# Mutating an antibody Fv against small, acid-soluble spore protein H

The target is small, acid-soluble spore protein H from Bacillales; the sequence used here may represent one domain of it.

Target sequence: MDTRRAQEIIDSPVMINVTHQGVPIYIKDVDPDRETATIYPMDDTGNEQEVDVNALIENAEQNRPH

The binder is an antibody Fv, made of the variable domains of a heavy chain (HC) and a light chain (LC).

Starting design: VH: EVQLQESGAELVRPGTSVKMSCKAAGYTFTSYWIGWVKQRPGHGLEWIGDIYPESGRTNYNEKFKGKATLTADTSSSTAYMQLSSLTSEDSALYYCARIAKQPGPSFDYWGQGTLVTVSA VL: DIVMTQSPASLSASVGETVTITCRASENIINALTWYQQKQGKSPQLLVYNANNLAEGVPSRFSGSGSGTQFSLKINSLQPEDFGSYYCQHNYQLPVTFGTGTKLEIK

Structure prediction before any mutation:
Amino acid sequence: MDTRRAQEIIDSPVMINVTHQGVPIYIKDVDPDRETATIYPMDDTGNEQEVDVNALIENAEQNRPH
Amino acid sequence: EVQLQESGAELVRPGTSVKMSCKAAGYTFTSYWIGWVKQRPGHGLEWIGDIYPESGRTNYNEKFKGKATLTADTSSSTAYMQLSSLTSEDSALYYCARIAKQPGPSFDYWGQGTLVTVSA
Amino acid sequence: DIVMTQSPASLSASVGETVTITCRASENIINALTWYQQKQGKSPQLLVYNANNLAEGVPSRFSGSGSGTQFSLKINSLQPEDFGSYYCQHNYQLPVTFGTGTKLEIK
């Protein structure tokens, strides 16, 4: 996804499920200048990492909890 | 401390309009959706719609399109709901509530409710 | 619209008992399920989000579980302040809808 969509997901009034490399994650923050996002796994909220926004996948067809 | 203070009770006639307010404090008003919820006995809780104050963007429950109008004034940190063409079916308790960001965009803080009574 | 059905509609219990309230969604909502507590004459308060996460300040005697279409709220060792109404709600898509409610009364 791009940085605009990632920010829309953060601000969404409904849940949007996102994966990174197949792992369900939450988006904490987006840096539009670097085109990166701070994310953490749904099951490990203390494990933050910064990734390329283009590596995030909005999985509308297969929203399964890990 | 996050607070949402709603306007006082309204006793109004059928066919008129009412506008209620929801004043926010203790957080960045422009950065959170504000939702509106109707509660009456026998009908439970119904989502009316929500508004994002920074942009004025709204979502409405189809049941309330044409009935409810949501606005926000960022300079006063206040959200508004106007109900038009009032009938007895509009007699209810109306809440405003903040919508938490992801994860879990749920109503995390609620106003105290505005009671609207529509009486002939 | 996704219909949320709660069971039971009402229940009586004593302080110290453990109770379980259920919520069924008419469609798969994954984990987009929220629980609210509403005490008589008060506004609803957020209790659980994302099916199993306690909101800030909520006592650990509350727990949420479930996914898909079947969800539960469990209250261990009931306290006097736990009596009131409980509502589930999905935030999976618009329109968001609420469950029918469960009234928890002192026995």

The site spans a helical stretch of the target (E8 to D11), the loop that follows (S12 to M15, and N17), and the strand residues Y26 and Y40. Binder residues always carry an HC or LC label, and unlabelled residues belong to the target. Numbering runs sequentially along each chain rather than following an antibody scheme. All structures and binding effects described here are computed, not measured.

In the starting model, HC W33 and HC K101 meet D11, while HC Q102 lies against I10. The heavy chain covers P13, and both chains reach V14, M15 and Y26.

## Mutant 1: G to A at HC position 104

Changing G to A at HC position 104, in CDR-H3, is predicted to be harmless, with no gain over the starting design. Neither residue makes a lasting contact with the target, and the loop appears to tolerate the extra methyl group. The mutation is not kept.

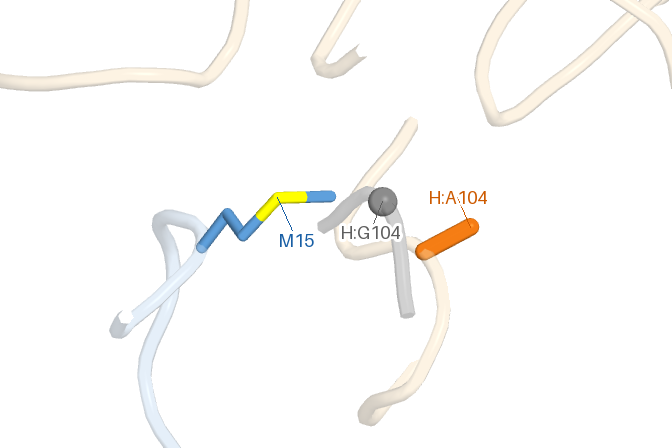
G to A at HC position 104 near M15, with the old side chain in gray, the new one in orange and the target in blue. These views use one predicted model apiece and draw its polar contacts as dashes; only those that persist from model to model count as bonds in the text.

## Mutant 2: Y to D at HC position 52

With Y to D at HC position 52, in CDR-H2, the design ranks about the same. The tyrosine only grazes D11, and the aspartate has no steady partner. Elsewhere, HC Q102 gains a hydrogen bond to the V14 backbone and contact with M15, and LC N31 gains a hydrogen bond to Y26. These additions bring no net predicted benefit, so the starting design stays.

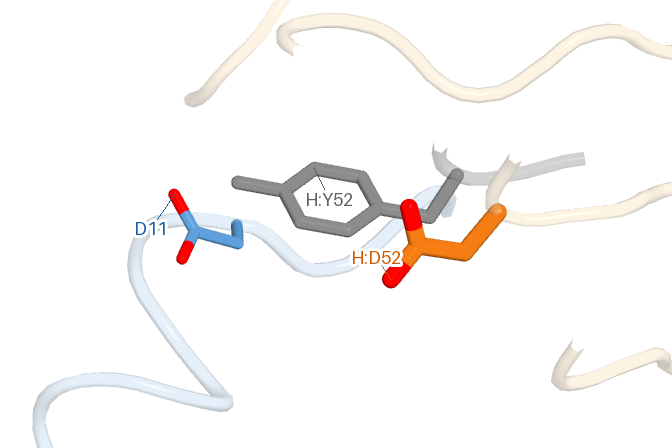
Y to D at HC position 52, shown with target D11.

## Mutant 3: K to W at HC position 101

The mutant carrying K to W at HC position 101, in CDR-H3, is predicted to bind far more weakly. Lysine forms a salt bridge with D11, which a bulky, neutral tryptophan cannot do. Losing that charge pair is a plausible cause, but the mutant cannot be placed reliably on the target, so its contacts are unknown. Lysine stays.

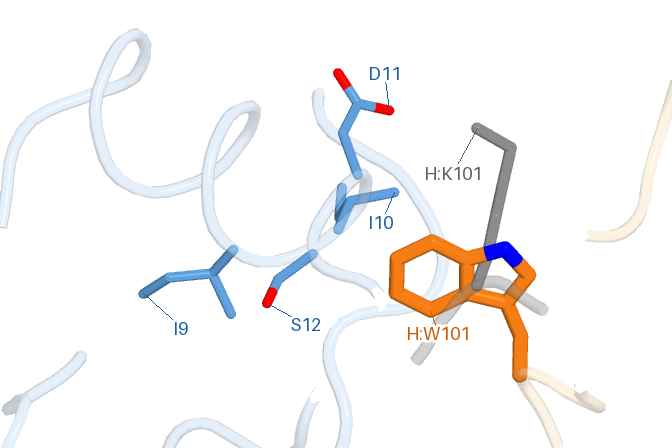
K to W at HC position 101, with target I9, I10, D11 and S12.

## Mutant 4: Y to E at HC position 52 and K to L at HC position 101

Combining Y to E at HC position 52 with K to L at HC position 101 is predicted to be harmful. The model settles on no dependable binding arrangement. Chemically, the pair removes the positive partner of D11 and adds a negative charge where the tyrosine brushes that aspartate. Either change could contribute, and neither is kept.

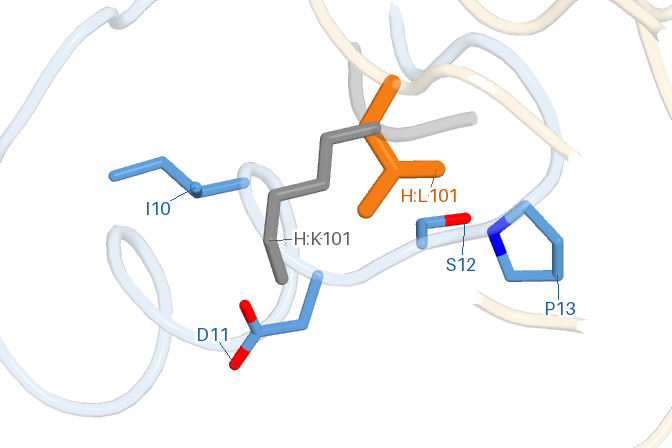
K to L at HC position 101, with target I10, D11, S12 and P13.

## Mutant 5: I to Y at LC position 30

Mutating I to Y at LC position 30, in CDR-L1, leaves predicted binding essentially unchanged. Both side chains merely skim N17, so the larger ring and its hydroxyl seem to find little to engage. The starting design remains the best design so far.

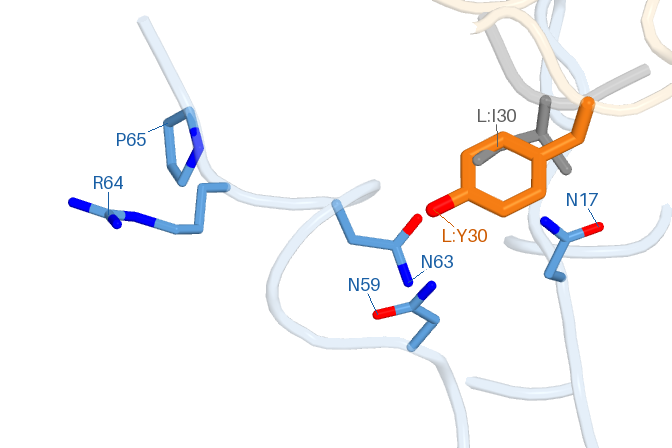
I to Y at LC position 30, with target N17, N59, N63, R64 and P65.

## Mutant 6: P to T at HC position 105

P to T at HC position 105, in CDR-H3, ranks about level with the best design so far. Proline rests against P13, V14 and M15. Threonine keeps P13 and V14 but lets go of M15, while HC D50 comes into contact with P13. The proline ring therefore looks dispensable, although this mutation is not carried forward.

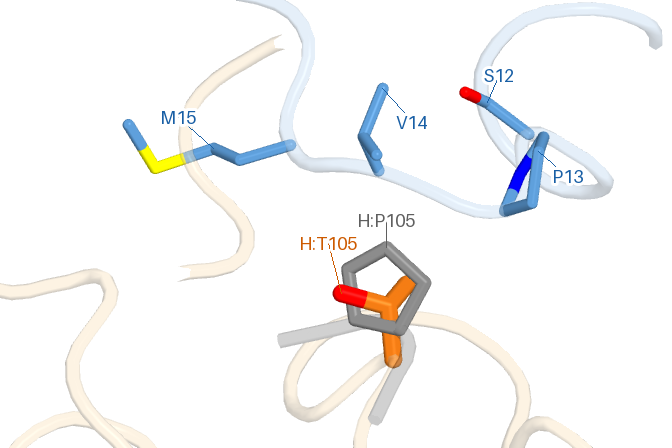
P to T at HC position 105, beside target S12 to M15.

## Mutant 7: N to S at LC position 91

After N to S at LC position 91, in CDR-L3, the Fv is predicted to bind more tightly. Both residues make the same main-chain hydrogen bond to the M15 backbone. The gains appear on the other chain: HC D50 meets P13, and HC Y52 now lies against D11 and hydrogen bonds to it. A smaller side chain may let the Fv settle more closely on the target. This becomes the best design so far.

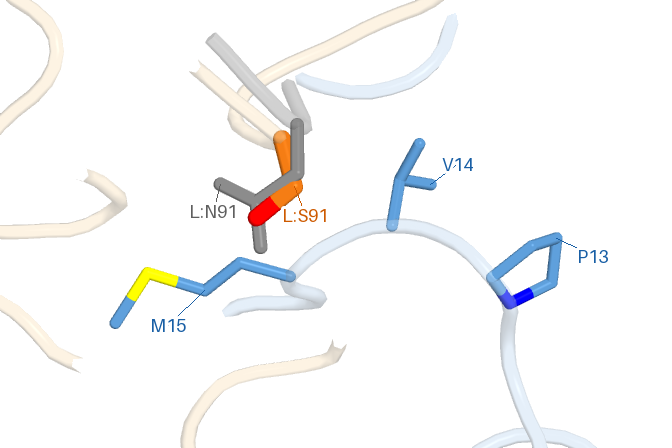
N to S at LC position 91, with target P13, V14 and M15.

## Mutant 8: P to F at HC position 103

The design ranks worse with P to F at HC position 103, in CDR-H3. Proline sits against the Y26 ring, whereas phenylalanine reaches Y40 and T45 instead. The recently gained contacts of HC D50 and HC Y52 disappear, suggesting that accommodating the large ring disturbs the fit around D11 and P13. Proline is retained.

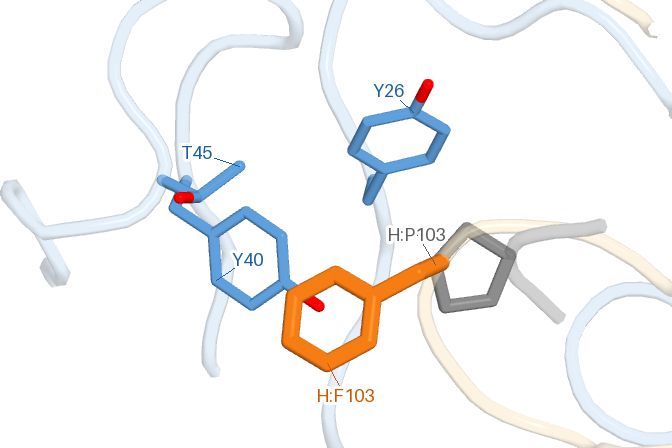
P to F at HC position 103, with target Y26, Y40 and T45.

## Mutant 9: K to R at HC position 101 and N to L at LC position 50

Together, K to R at HC position 101 and N to L at LC position 50, in CDR-L2, give an Fv that is predicted to bind worse. Beforehand, the lysine touches I10 and pairs with D11, and the asparagine hydrogen bonds to Y26. The mutant's placement is too uncertain to read. Arginine keeps the charge but alters the shape, and leucine's side chain cannot hydrogen bond, so either could be responsible. Both are dropped.

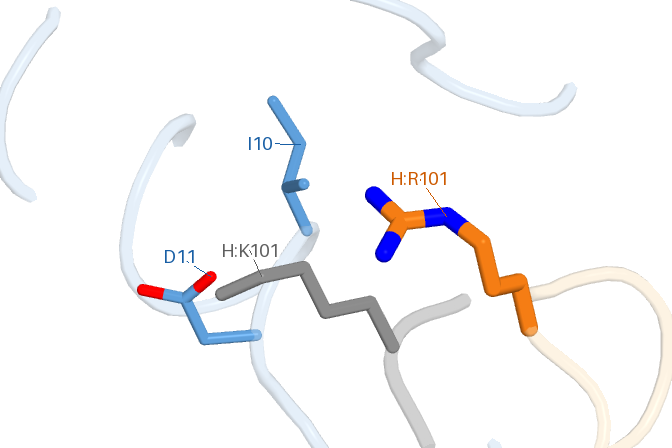
K to R at HC position 101, with target I10 and D11.

## Mutant 10: L to Y at LC position 94

L to Y at LC position 94, in CDR-L3, is predicted to be helpful. Leucine contacts only V14, while tyrosine covers P13 as well; its broad ring plausibly suits this nonpolar stretch of loop. At M15, LC Y92 gains contact as HC P105 loses it. The tyrosine joins LC S91 in the best design so far.

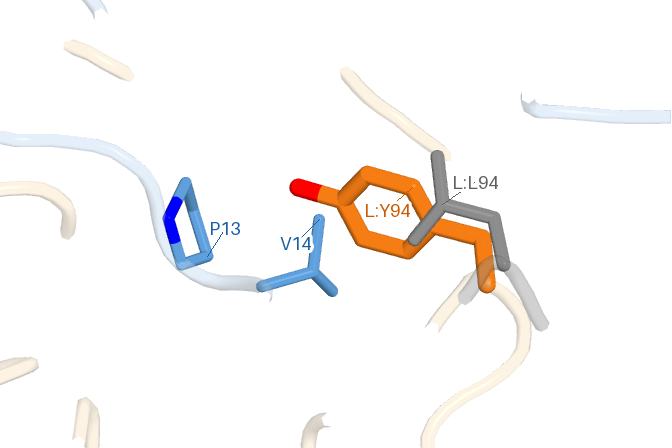
L to Y at LC position 94, with target P13 and V14.

## Mutant 11: Q to Y at HC position 102 and A to I at LC position 32

Pairing Q to Y at HC position 102, in CDR-H3, with A to I at LC position 32, in CDR-L1, ranks far worse. The glutamine lies against I10, and their backbones share a hydrogen bond. Tyrosine gives this up for K28 and Y40, and HC P103 loses Y26. LC position 32 touches M15 with either residue. The contacts point toward a disrupted CDR-H3, though the isoleucine's extra bulk may also matter. Neither mutation is kept.

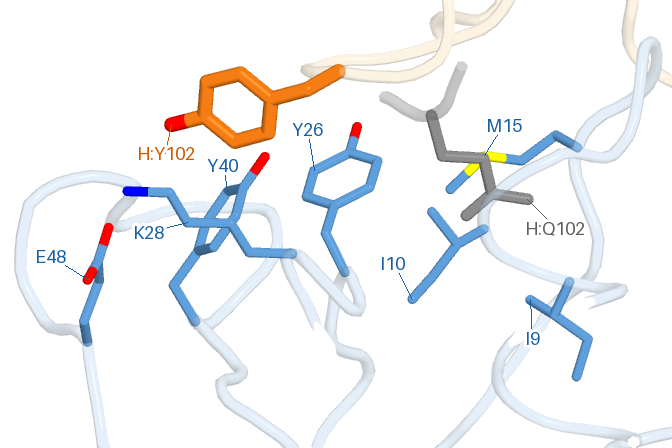
Q to Y at HC position 102, with target residues including I10, Y26, K28 and Y40.

## Mutant 12: P to F at HC position 105 and Y to M at LC position 94

With P to F at HC position 105 and Y to M at LC position 94, the Fv is predicted to bind more weakly. Both positions lose P13: phenylalanine contacts V14 and M15, and methionine only V14. Along the helix, HC W33 no longer nestles against D11, HC K101 leaves I10, and HC Q102 loses its backbone bond to I10. Crowding by phenylalanine or loss of the tyrosine ring could explain this. The pair is discarded.

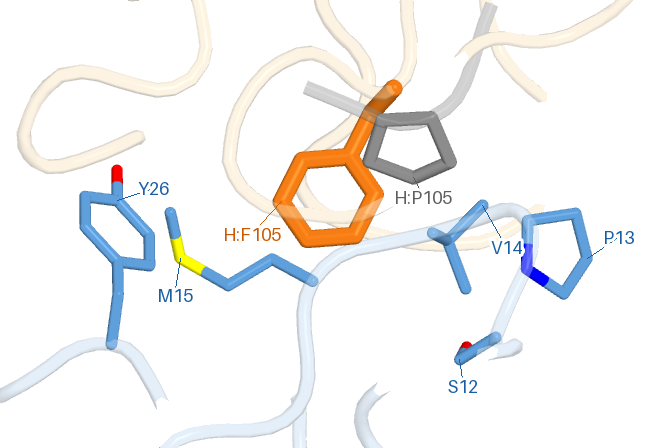
P to F at HC position 105, with target S12 to M15 and Y26.

## Mutant 13: K to S at HC position 101

On its own, K to S at HC position 101 is predicted to be very harmful. Serine touches D11 and hydrogen bonds to its backbone, but the salt bridge and the I10 contact are gone. HC W33 loses its packing against D11, and HC Y52 lets go of that residue. A short, neutral side chain apparently cannot replace lysine's reach and charge, so lysine remains.

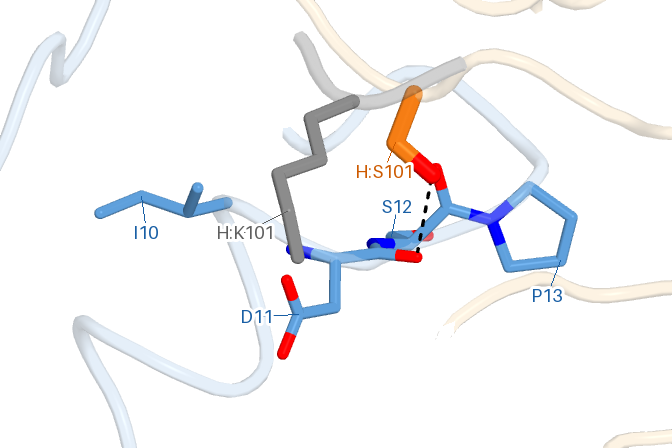
K to S at HC position 101, with target I10 to P13.

## Mutant 14: P to G at HC position 105

The design ranks better with P to G at HC position 105. Proline contacts P13 and V14, whereas glycine only brushes P13, and LC A32 also loses M15. The contacts do not explain the gain. Glycine may free the loop backbone or relieve crowding, an idea compatible with the neutral threonine and the poorer phenylalanine-containing mutant. It is carried forward.

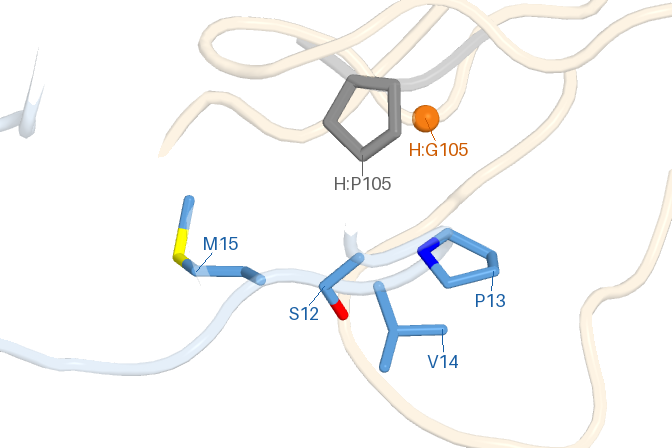
P to G at HC position 105, beside target S12 to M15.

## Mutant 15: N to S at LC position 31 and S to A at LC position 91

The mutant with N to S at LC position 31, in CDR-L1, and S to A at LC position 91 is predicted to bind better. LC N31 hydrogen bonds to Y26 at this stage, while serine scarcely reaches it. LC A91 preserves the backbone bond to M15, which needs no side-chain hydroxyl. No new contact accounts for the improvement, and neither mutation can be credited alone. Both enter the best design so far.

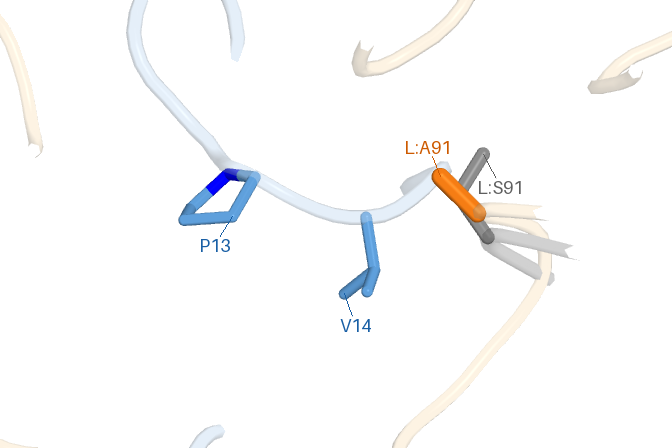
S to A at LC position 91, with target P13 and V14.

## Mutant 16: K to R at HC position 101 and Q to V at HC position 102

K to R at HC position 101 together with Q to V at HC position 102 ranks far worse. Arginine keeps the D11 salt bridge but lacks lysine's close packing with I10 and D11. The glutamine, which by now hydrogen bonds to the S12 and V14 backbones as well as holding I10, gives way to a valine with no stable contact.

The Fv shifts: LC S31 bonds to Y26 and LC A91 meets V14, while HC W33 and HC Y52 lose their packing against D11. Valine's lack of an amide is a likely problem, but arginine may contribute too. Neither is kept.

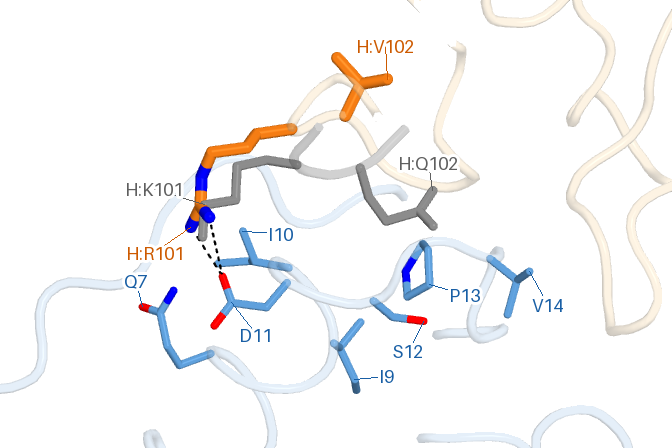
Q to V at HC position 102 and K to R at HC position 101, with target Q7 and I9 to V14.

## The final design

The best design overall is mutant 15, which ranks far better than the start and has a confidently predicted interface. It carries P to G at HC position 105, N to S at LC position 31, N to A at LC position 91 and L to Y at LC position 94.

Final design: VH: EVQLQESGAELVRPGTSVKMSCKAAGYTFTSYWIGWVKQRPGHGLEWIGDIYPESGRTNYNEKFKGKATLTADTSSSTAYMQLSSLTSEDSALYYCARIAKQPGGSFDYWGQGTLVTVSA VL: DIVMTQSPASLSASVGETVTITCRASENIISALTWYQQKQGKSPQLLVYNANNLAEGVPSRFSGSGSGTQFSLKINSLQPEDFGSYYCQHAYQYPVTFGTGTKLEIK

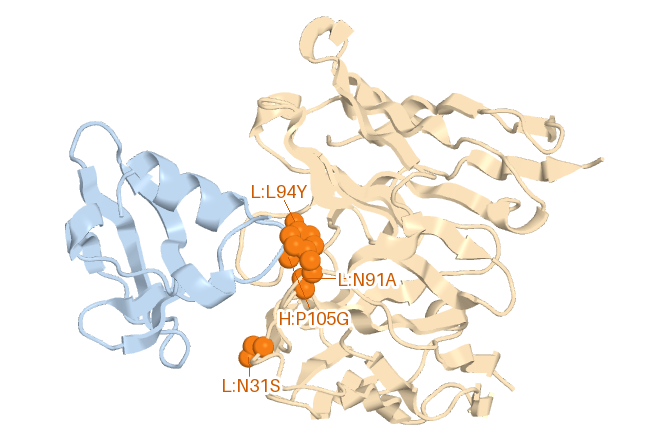
The whole final complex, with the target in pale blue, the binder in pale orange and side chains that differ from the start as orange spheres.

## What this target wants from a binder

At the helix, the predictions favor lysine at HC position 101, offering a positive charge to D11 and a slender hydrocarbon stem to I10. They also favor glutamine at HC position 102, which bonds to exposed target backbone, although its replacements appear only in double mutants. HC W33 and HC Y52 surround D11, and HC R57 forms a salt bridge with E8.

Along the loop, they favor tyrosine at LC position 94 over P13 and V14, glycine at HC position 105, and a small residue at LC position 91, whose backbone holds M15. HC W33, HC D50 and HC I99 also cover P13, while LC I30 and LC Y92 flank M15. At Y26, the preferred model keeps the compact HC P103 and a hydrogen bond from LC N50.

The predictions argue against removing the charge at HC position 101, and give no support to arginine as a substitute. They also disfavor large aromatics in this part of CDR-H3: every mutant with one at HC position 101, 102, 103 or 105 ranks worse. Preserving the fit around I10, D11 and P13 appears to matter more than reaching new target residues.